# Fitting a helical minibinder to a thioredoxin-like protein

A surface that mixes greasy side chains, exposed backbone and charged groups poses a chemical problem: a binder must cover the nonpolar parts without depriving the polar ones of partners. The site considered here, on a thioredoxin-like fold domain-containing protein from Chitinophagaceae, has all three ingredients.

Target sequence: MSFAELDWQMTKEKKYVVVYIRSKHCTYCLMQEAQLRKNSHLKLRLERDFYFVEGKAEEDSVIVFDHTAYGNPDPQNPRQVNDFVTVYGKDKEGMVGYPLWLYFDKNYRLLLRFYGLMPPENILKILDRISAVSGEQ

The starting binder, with 85 residues in three helices: NEEMIEEFERFLFAFAHWMEGLTPVEREILAVLSEDYEEYFELMREFMERFRELRRKGFSEEEMEELMEEFHERFMRFFEKMEER

Predicted structure:
Amino acid sequence: MSFAELDWQMTKEKKYVVVYIRSKHCTYCLMQEAQLRKNSHLKLRLERDFYFVEGKAEEDSVIVFDHTAYGNPDPQNPRQVNDFVTVYGKDKEGMVGYPLWLYFDKNYRLLLRFYGLMPPENILKILDRISAVSGEQ
Amino acid sequence: NEEMIEEFERFLFAFAHWMEGLTPVEREILAVLSEDYEEYFELMREFMERFRELRRKGFSEEEMEELMEEFHERFMRFFEKMEER
Repeated sequence: MSFAELDWQMTKEKKYVVVYIRSKHCTYCLMQEAQLRKNSHLKLRLERDFYFVEGKAEEDSVIVFDHTAYGNPDPQNPRQVNDFVTVYGKDKEGMVGYPLWLYFDKNYRLLLRFYGLMPPENILKILDRISAVSGEQ
Repeated sequence: NEEMIEEFERFLFAFAHWMEGLTPVEREILAVLSEDYEEYFELMREFMERFRELRRKGFSEEEMEELMEEFHERFMRFFEKMEER
């Protein structure tokens, strides 16, 4: 789903949120996306029990997330990322790796930030752990 | 391939800083990955250290390309291994 769909859905039913962010030139993003397409169990798990949001780092459109608007401060700069990535994706040194995986609870609190390819089996273990902690089955 | 080298560098440094700065919540969640996590982080830690060493002593384009090719090969073997399980 998109960030706009997430905003509407969270007003109707609160779920844990998984955000996947790719960059424009990202070899490992292409590989991750191929793995996601091949793994129907992981796709079903993400779509059934979570809100799964896919985006790009260089998004020019305003992203609304947790009632906050995030824009692209310089859309003419092809290296400029949306402020969503600046706030949630960058580490304390201003570094970010792609693909970017972000896991949020039902109140938009960040639980886990992970940089790079994540094997589908490991994603499933993370989803199970998050579901167990929340009491979801 | 300057763009590929830049992508590789950003990936390794972001991963290094992420590993060192894990929150208590993140550590608790990642604990479920114990065996796969150890193998993955050991691979990432090895290449991060090898990249840092190349930077420290100076490197040719050829040396960097060899490191990136080896990383890609071993990284892909890791994912192929996981798919076979």

All structures and binding effects described here are predicted by computer, not measured in a laboratory. Each mutant is made from the running best and compared with it.

## 1. R10->F, F15->L, E26->K

In binder helix 1, R10 grazes target M95 and V96, and F15 grazes target Y115. In helix 2, E26 rests on target L112 and hydrogen-bonds to the backbone of target R113. What happens when all three change?

Result: The mutant scores far below the starting design, which is kept. The model cannot place it reliably on the target, so no contacts explain the loss or single out a change.

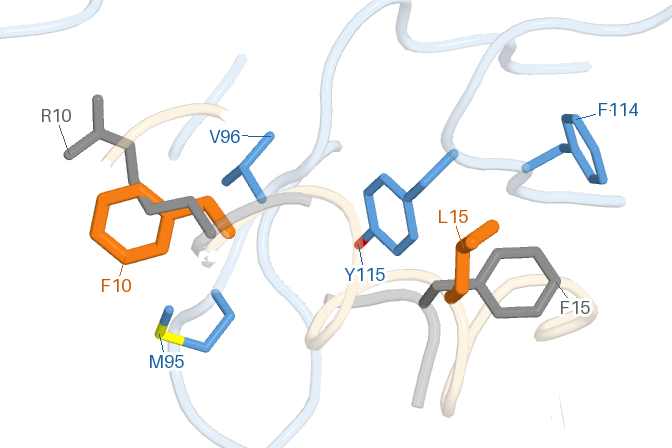
R10->F and F15->L near target M95, V96, F114 and Y115, with old side chains gray, new ones orange and target residues blue. The close-ups each come from a single predicted structure, whose polar contacts are dashed; a bond that most other predictions lack is treated as absent in the text.

## 2. F13->H

F13, in binder helix 1, lies against target M95. How does a smaller, more polar ring fare?

Result: Predicted affinity is about the same, and F13 stays. Histidine still reaches target M95, suggesting that this contact does not require phenylalanine.

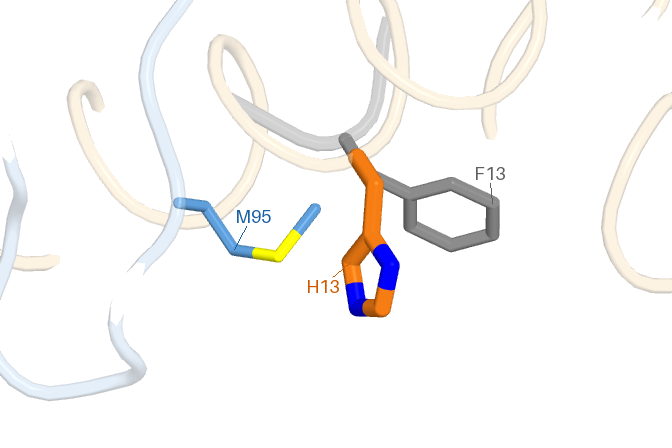
F13->H beside target M95.

## 3. W18->Q

W18, in binder helix 1, covers target F114 and Y115 and hydrogen-bonds to the backbone of target R113. What follows when an amide replaces its large ring system?

Result: The modelled interface improves, and this mutant becomes the running best. Q18 still touches both aromatic residues but bonds to the backbone of target Y115 instead. Binder E7 also gains a hydrogen bond to target T27, and binder F11 reaches target Y28. The slimmer side chain may satisfy the strand's backbone while letting the helix settle more comfortably.

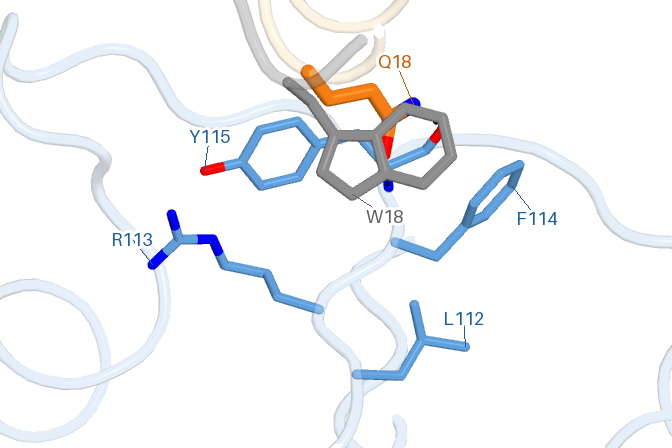
W18->Q along target L112, R113, F114 and Y115.

## 4. A14->E

Binder A14, one turn earlier, sits against target M95 and Y115. What does a longer, acidic side chain do here?

Result: The change is computed to be unfavorable and is dropped. E14 touches target M95, V96 and G97, but its carboxylate comes close to target D91. Repulsion between the acids probably outweighs the packing.

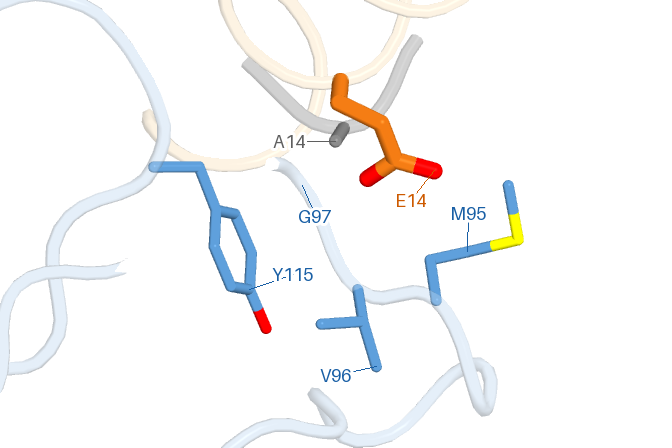
A14->E among target M95, V96, G97 and Y115.

## 5. A14->S

Serine adds only a hydroxyl to the same binder alanine, next to target M95 and Y115. How does the site respond?

Result: The mutant scores above the running best and replaces it. S14 keeps both contacts, while binder R10 reaches target G97 and binder H17 loses a hydrogen bond to target D91. A small, neutral, polar group may suit this spot, though the contacts do not clearly explain the gain.

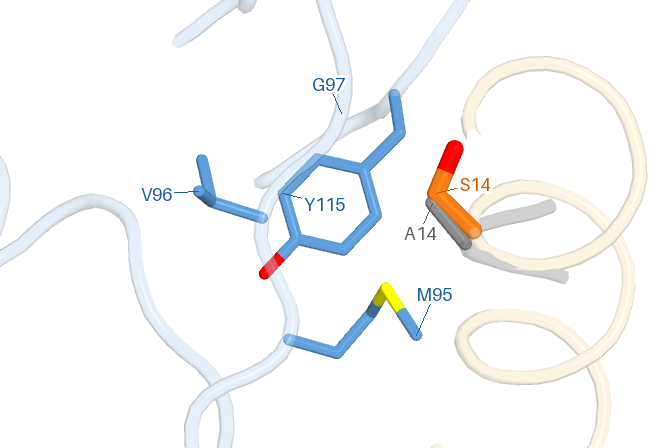
A14->S among target M95, V96, G97 and Y115.

## 6. F11->A, E20->D, Y37->N

In binder helix 1, F11 contacts target Y28, G116 and L117, while E20 has no lasting partner. Y37, in helix 2, touches target F114, M118, P119 and N122. What comes of shrinking all three?

Result: Predicted affinity is much lower, and nothing is kept. A11 only brushes target Y98, D20 remains unengaged, and N37 retains only target N122, now with a hydrogen bond. Lost aromatic packing is the likely cost, although the changes are not separated.

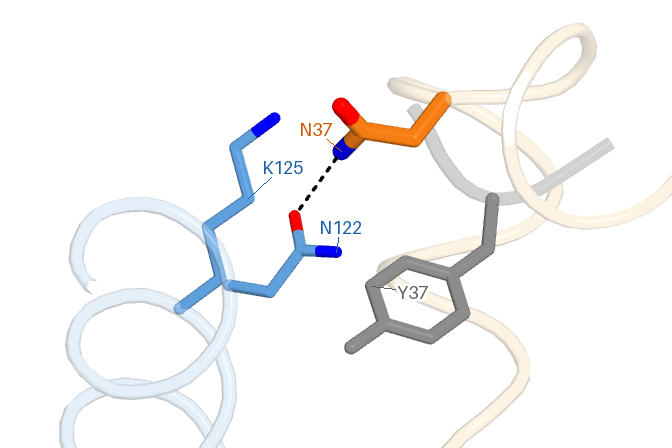
Y37->N near target N122 and K125, with the old binder superimposed on the new pose.

## 7. F15->Y, E20->D, F75->L

Binder F15 now leans on target F114, and binder E20 makes no consistent contact. F75, in helix 3, meets target M31 and L117. How do an added hydroxyl, a shorter acid and a smaller hydrophobe add up?

Result: By the model, this mutant is more likely to bind, and all three changes carry forward. Y15 stays on target F114, L75 fits against target Y28 and L117, and D20 finds no partner. Binder H17 regains its bond to target D91. Helix 3 may fit better, but no single change can take the credit.

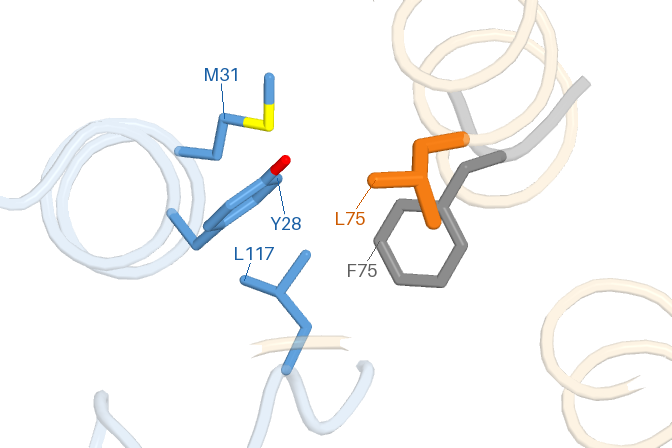
F75->L beside target Y28, M31 and L117.

## 8. Y40->F

Y40, in binder helix 2, only skims target L117. Does its hydroxyl matter?

Result: The mutant scores level with the running best, so Y40 stays. F40 makes the same faint contact, suggesting that the hydroxyl adds little.

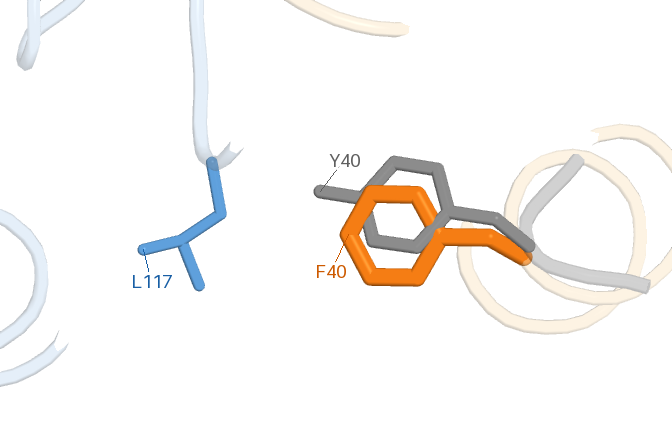
Y40->F near target L117.

## 9. E7->N, Y15->F, V32->E

E7, in binder helix 1, lies along target C26, T27 and Y28, hydrogen-bonding to both the backbone and side chain of T27. Binder Y15 touches target F114, and V32, in helix 2, contacts target K125 and R129. What is the effect of removing one acid, adding another and deleting a hydroxyl?

Result: The modelled interface deteriorates, and the running best stands. N7 bonds to the backbone of target H25 instead, F15 stays on target F114, and E32 touches only target R129, without a salt bridge. Losing the bonds to target T27 plausibly contributes.

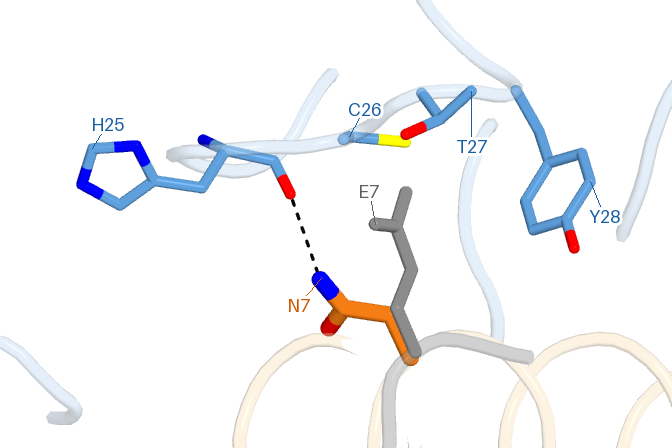
E7->N beside target H25, C26, T27 and Y28.

## 10. E7->Q, F8->P, Y40->L

Binder E7 holds the loop around target T27, while binder F8 and Y40 lightly touch target Y28 and L117, respectively. How do glutamine, proline and leucine serve in their places?

Result: The combination is computed to be strongly unfavorable and is discarded. None of the new residues keeps a stable contact, and binder F11, S14 and H17 each lose an interaction. Proline lacks the backbone NH that a helix uses, so it may distort helix 1 and compound the loss of the acid.

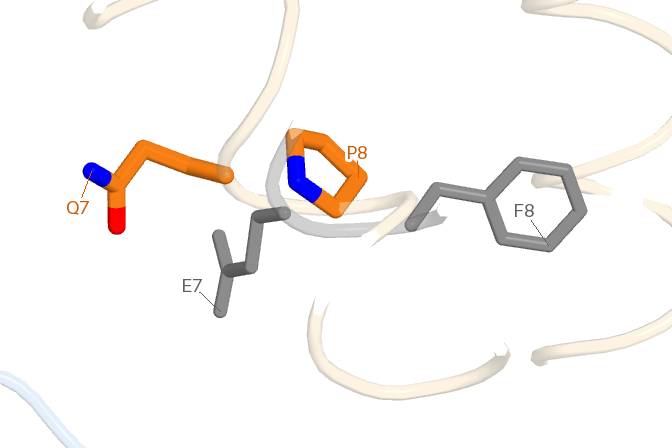
E7->Q and F8->P, with the old binder superimposed on the new pose and no target residue near enough to draw.

## 11. E26->K

Binder E26 rests on target L112 and bonds to the backbone of target R113. What does reversing its charge do when nothing else changes?

Result: The mutant scores far below the running best, so E26 stays. K26 makes the same kinds of contact, but binder I29, L30 and V32 lose touch with target L111, L112 and K125, respectively. A positive charge near the target's basic residues may unsettle helix 2. This change could also account for much of the loss in mutant 1.

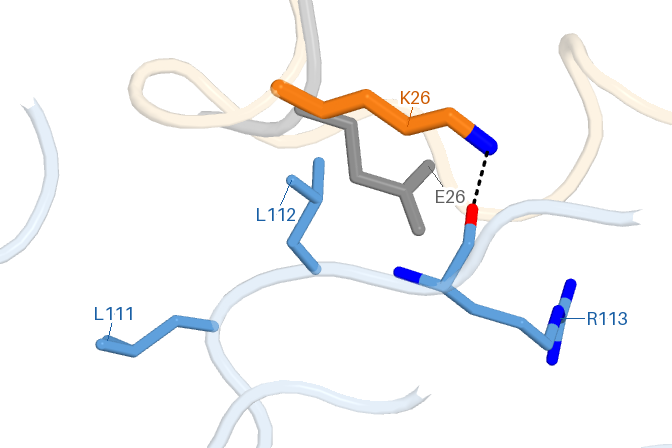
E26->K against target L111, L112 and R113.

## 12. R10->Q, S14->A, Y37->N

Binder R10 hydrogen-bonds to the backbone of target V96, and binder S14 touches target M95 and Y115. Binder Y37 now contacts only target F114. What happens when each gets smaller?

Result: Predicted affinity hardly moves, and the running best is retained. Q10 grazes target M95 and V96, A14 keeps target Y115, and N37 loses contact. New interactions, including a bond from binder Y40 to the backbone of target L117, may compensate. Tolerance of Y37->N here, and of E20->D earlier, points toward F11->A as the main problem in mutant 6.

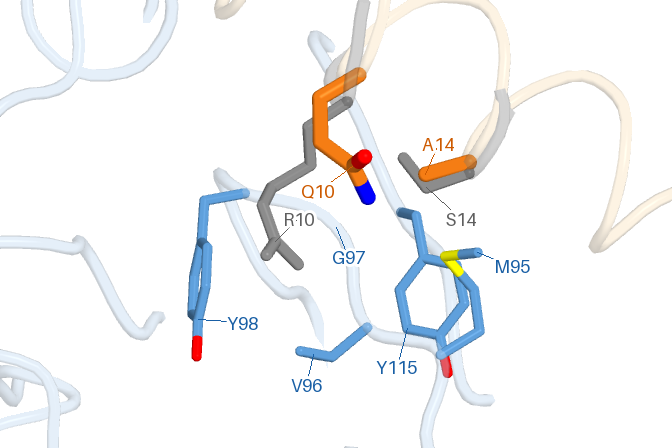
S14->A and R10->Q near target M95, V96, G97, Y98 and Y115.

## 13. E6->R, Q18->N, M82->I

In binder helix 1, E6 brushes target R79, while Q18 contacts target F114 and Y115 and bonds to the latter's backbone. M82, in helix 3, touches target P119. Where do a reversed charge, a shorter amide and a branched hydrophobe lead?

Result: Together they are computed to be roughly neutral and are not adopted. N18 preserves the glutamine's interactions, and I82 touches target P119 and E121. R6 sits near the like-charged target R79, a possible cost that contacts gained elsewhere may offset.

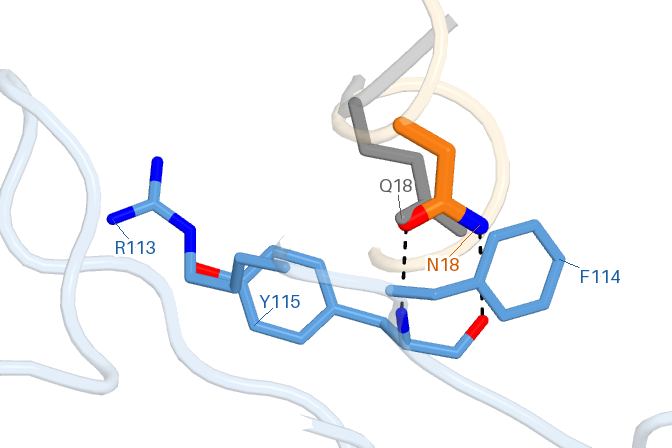
Q18->N along target R113, F114 and Y115.

## 14. F11->M, H17->N, Y37->N

Binder F11 covers target Y28, G116 and L117. H17, on the same helix, hydrogen-bonds to target D91 and E93 and touches M95, while binder Y37 meets target F114. How does the design fare without these rings?

Result: It is less likely to bind, by the model, and the rings stay. M11 retains only target Y28, N17 has no lasting partner, and N37 grazes target N122. Given mutant 12, the reduced reach of binder positions 11 and 17 is the likelier cause.

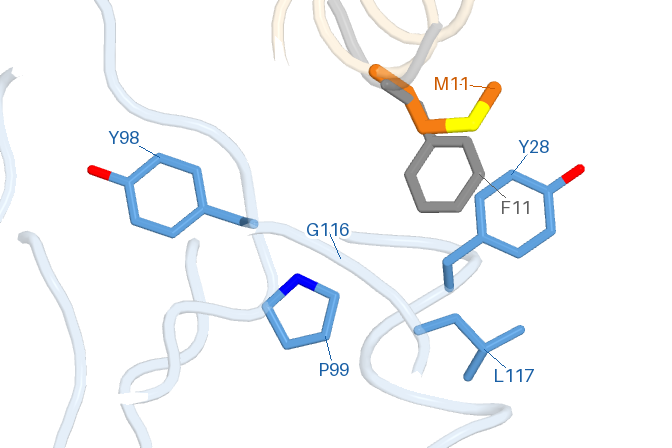
F11->M among target Y28, Y98, P99, G116 and L117.

## 15. E7->Q, Y15->F, Y40->A

Binder E7 bonds to target T27 and lies against its neighbors. Binder Y15 rests on target F114, and binder Y40 skims target L117. What follows from neutralizing the acid and trimming both tyrosines?

Result: The modelled interface deteriorates sharply, and the mutant is set aside. Q7 still bonds to target T27 and adds the backbone of target H25, but loses the glutamate's packing. F15 keeps its contact, and A40 has none. Hydrogen bonds alone may not replace the carboxylate, though the tyrosine changes could also contribute.

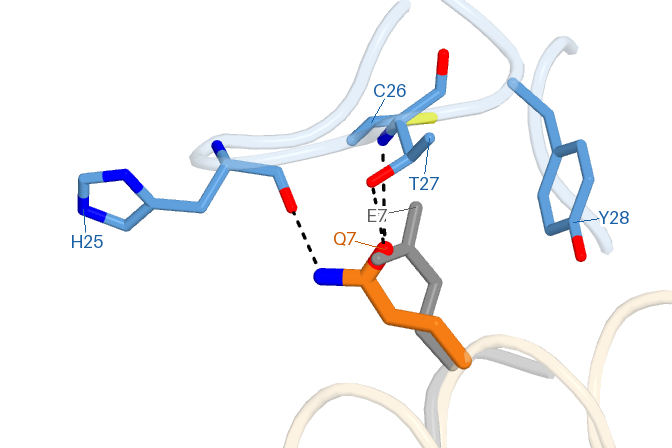
E7->Q beside target H25, C26, T27 and Y28.

## 16. V25->L

V25, early in binder helix 2, only just reaches target L111. What does an extra carbon do?

Result: The mutant scores about even with the running best, and V25 stays. L25 sits more fully against target L111, but binder H17 loses its bond to target D91, and binder H72 loses contact with target M31. These effects may cancel.

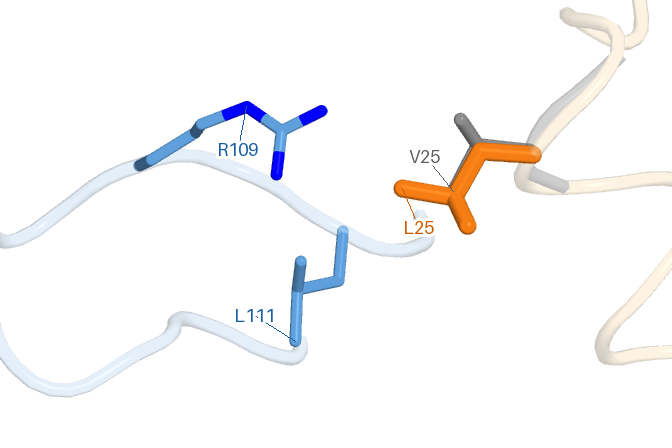
V25->L near target R109 and L111.

## 17. F71->Y

F71, in binder helix 3, lies against target Y28. How does adding a hydroxyl affect this aromatic pair?

Result: Predicted affinity is far lower, so F71 stays. Y71 scarcely reaches target Y28, binder E7 loses its bonds to target T27, and binder R10 approaches the like-charged target R79. The hydroxyl may be hard to accommodate, shifting the whole binder.

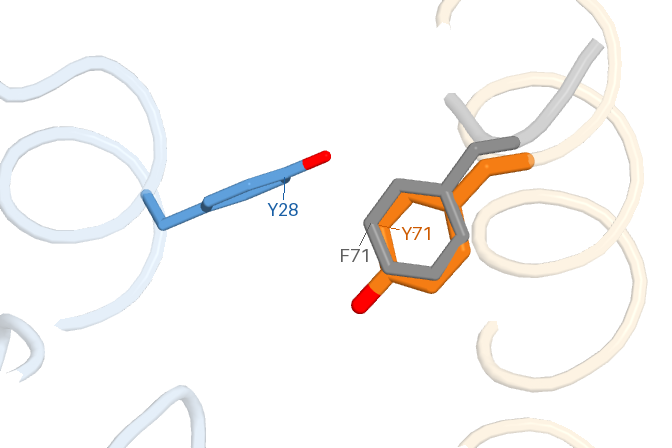
F71->Y beside target Y28, with the old binder superimposed on the new pose.

## 18. E7->Q, S14->A, H17->N

Along binder helix 1, E7 bonds to target T27, S14 touches target M95 and Y115, and H17 bonds to target D91 and E93. What happens when these polar residues change together?

Result: The model makes this mutant much less likely to bind, and it is dropped. Q7 and N17 both disengage, while A14 touches target M95, V96 and Y115. Binder F11 also leaves target G116 and L117. Losing polar anchors at both ends probably lets the helix slip.

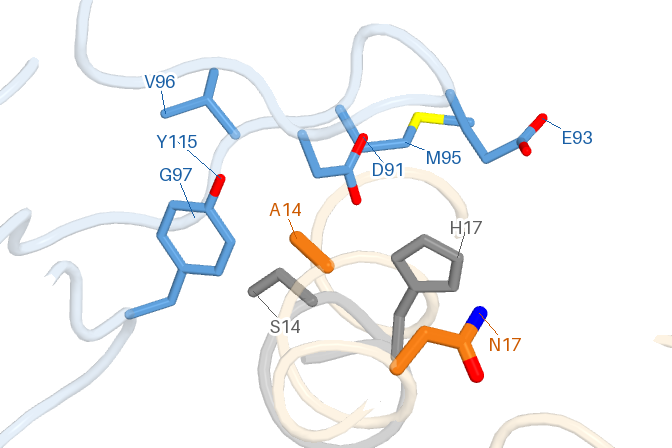
S14->A and H17->N near target D91, E93, M95, V96, G97 and Y115.

## 19. F78->Y

F78, in binder helix 3, rests on target P119. What does a hydroxyl do on this ring?

Result: The modelled interface is about as good as before, and F78 is retained. Y78 keeps the proline contact, suggesting that this position has room for the hydroxyl.

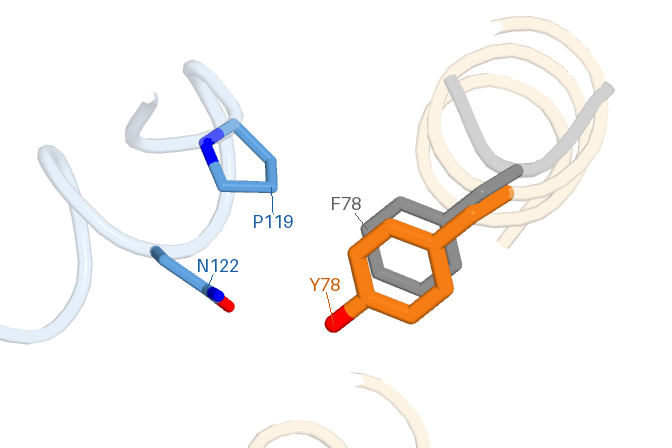
F78->Y near target P119 and N122.

## What this target wants from a binder

The overall best design carries A14->S, F15->Y, W18->Q, E20->D and F75->L. It scores far above the start, and its interface is predicted with confidence.

Final sequence: NEEMIEEFERFLFSYAHQMDGLTPVEREILAVLSEDYEEYFELMREFMERFRELRRKGFSEEEMEELMEEFHERLMRFFEKMEER

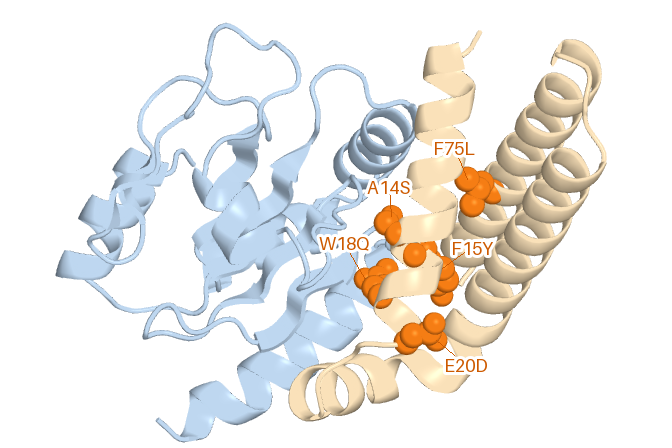
The whole final complex, with the target pale blue, the binder pale orange and side chains that differ from the start as orange spheres.

On binder helix 1, the predictions favor an aromatic residue between polar anchors: F11 on target Y28, G116 and L117, flanked by E7 at target T27 and H17 at target D91 and E93. That evidence comes from combined changes. Single changes support a small, neutral serine at binder position 14, and glutamine over tryptophan at 18, where the amide meets the backbone of target Y115.

On helix 2, they favor glutamate over lysine at 26. Nonpolar binder residues I29, L30 and L33 together cover target L111, L112, F114 and I126, while binder E28 and D36 form salt bridges with target R129 and K125, although no mutant tests these positions. On helix 3, the favored design sets hydrophobic F71 and L75 against target Y28, and F78, F79 and M82 around target P119.

The predictions tolerate modest changes at binder positions 13, 25, 40 and 78. They argue against an acid at 14, lysine at 26 and tyrosine at 71, and less directly against proline within helix 1 or replacing binder E7, F11 or H17.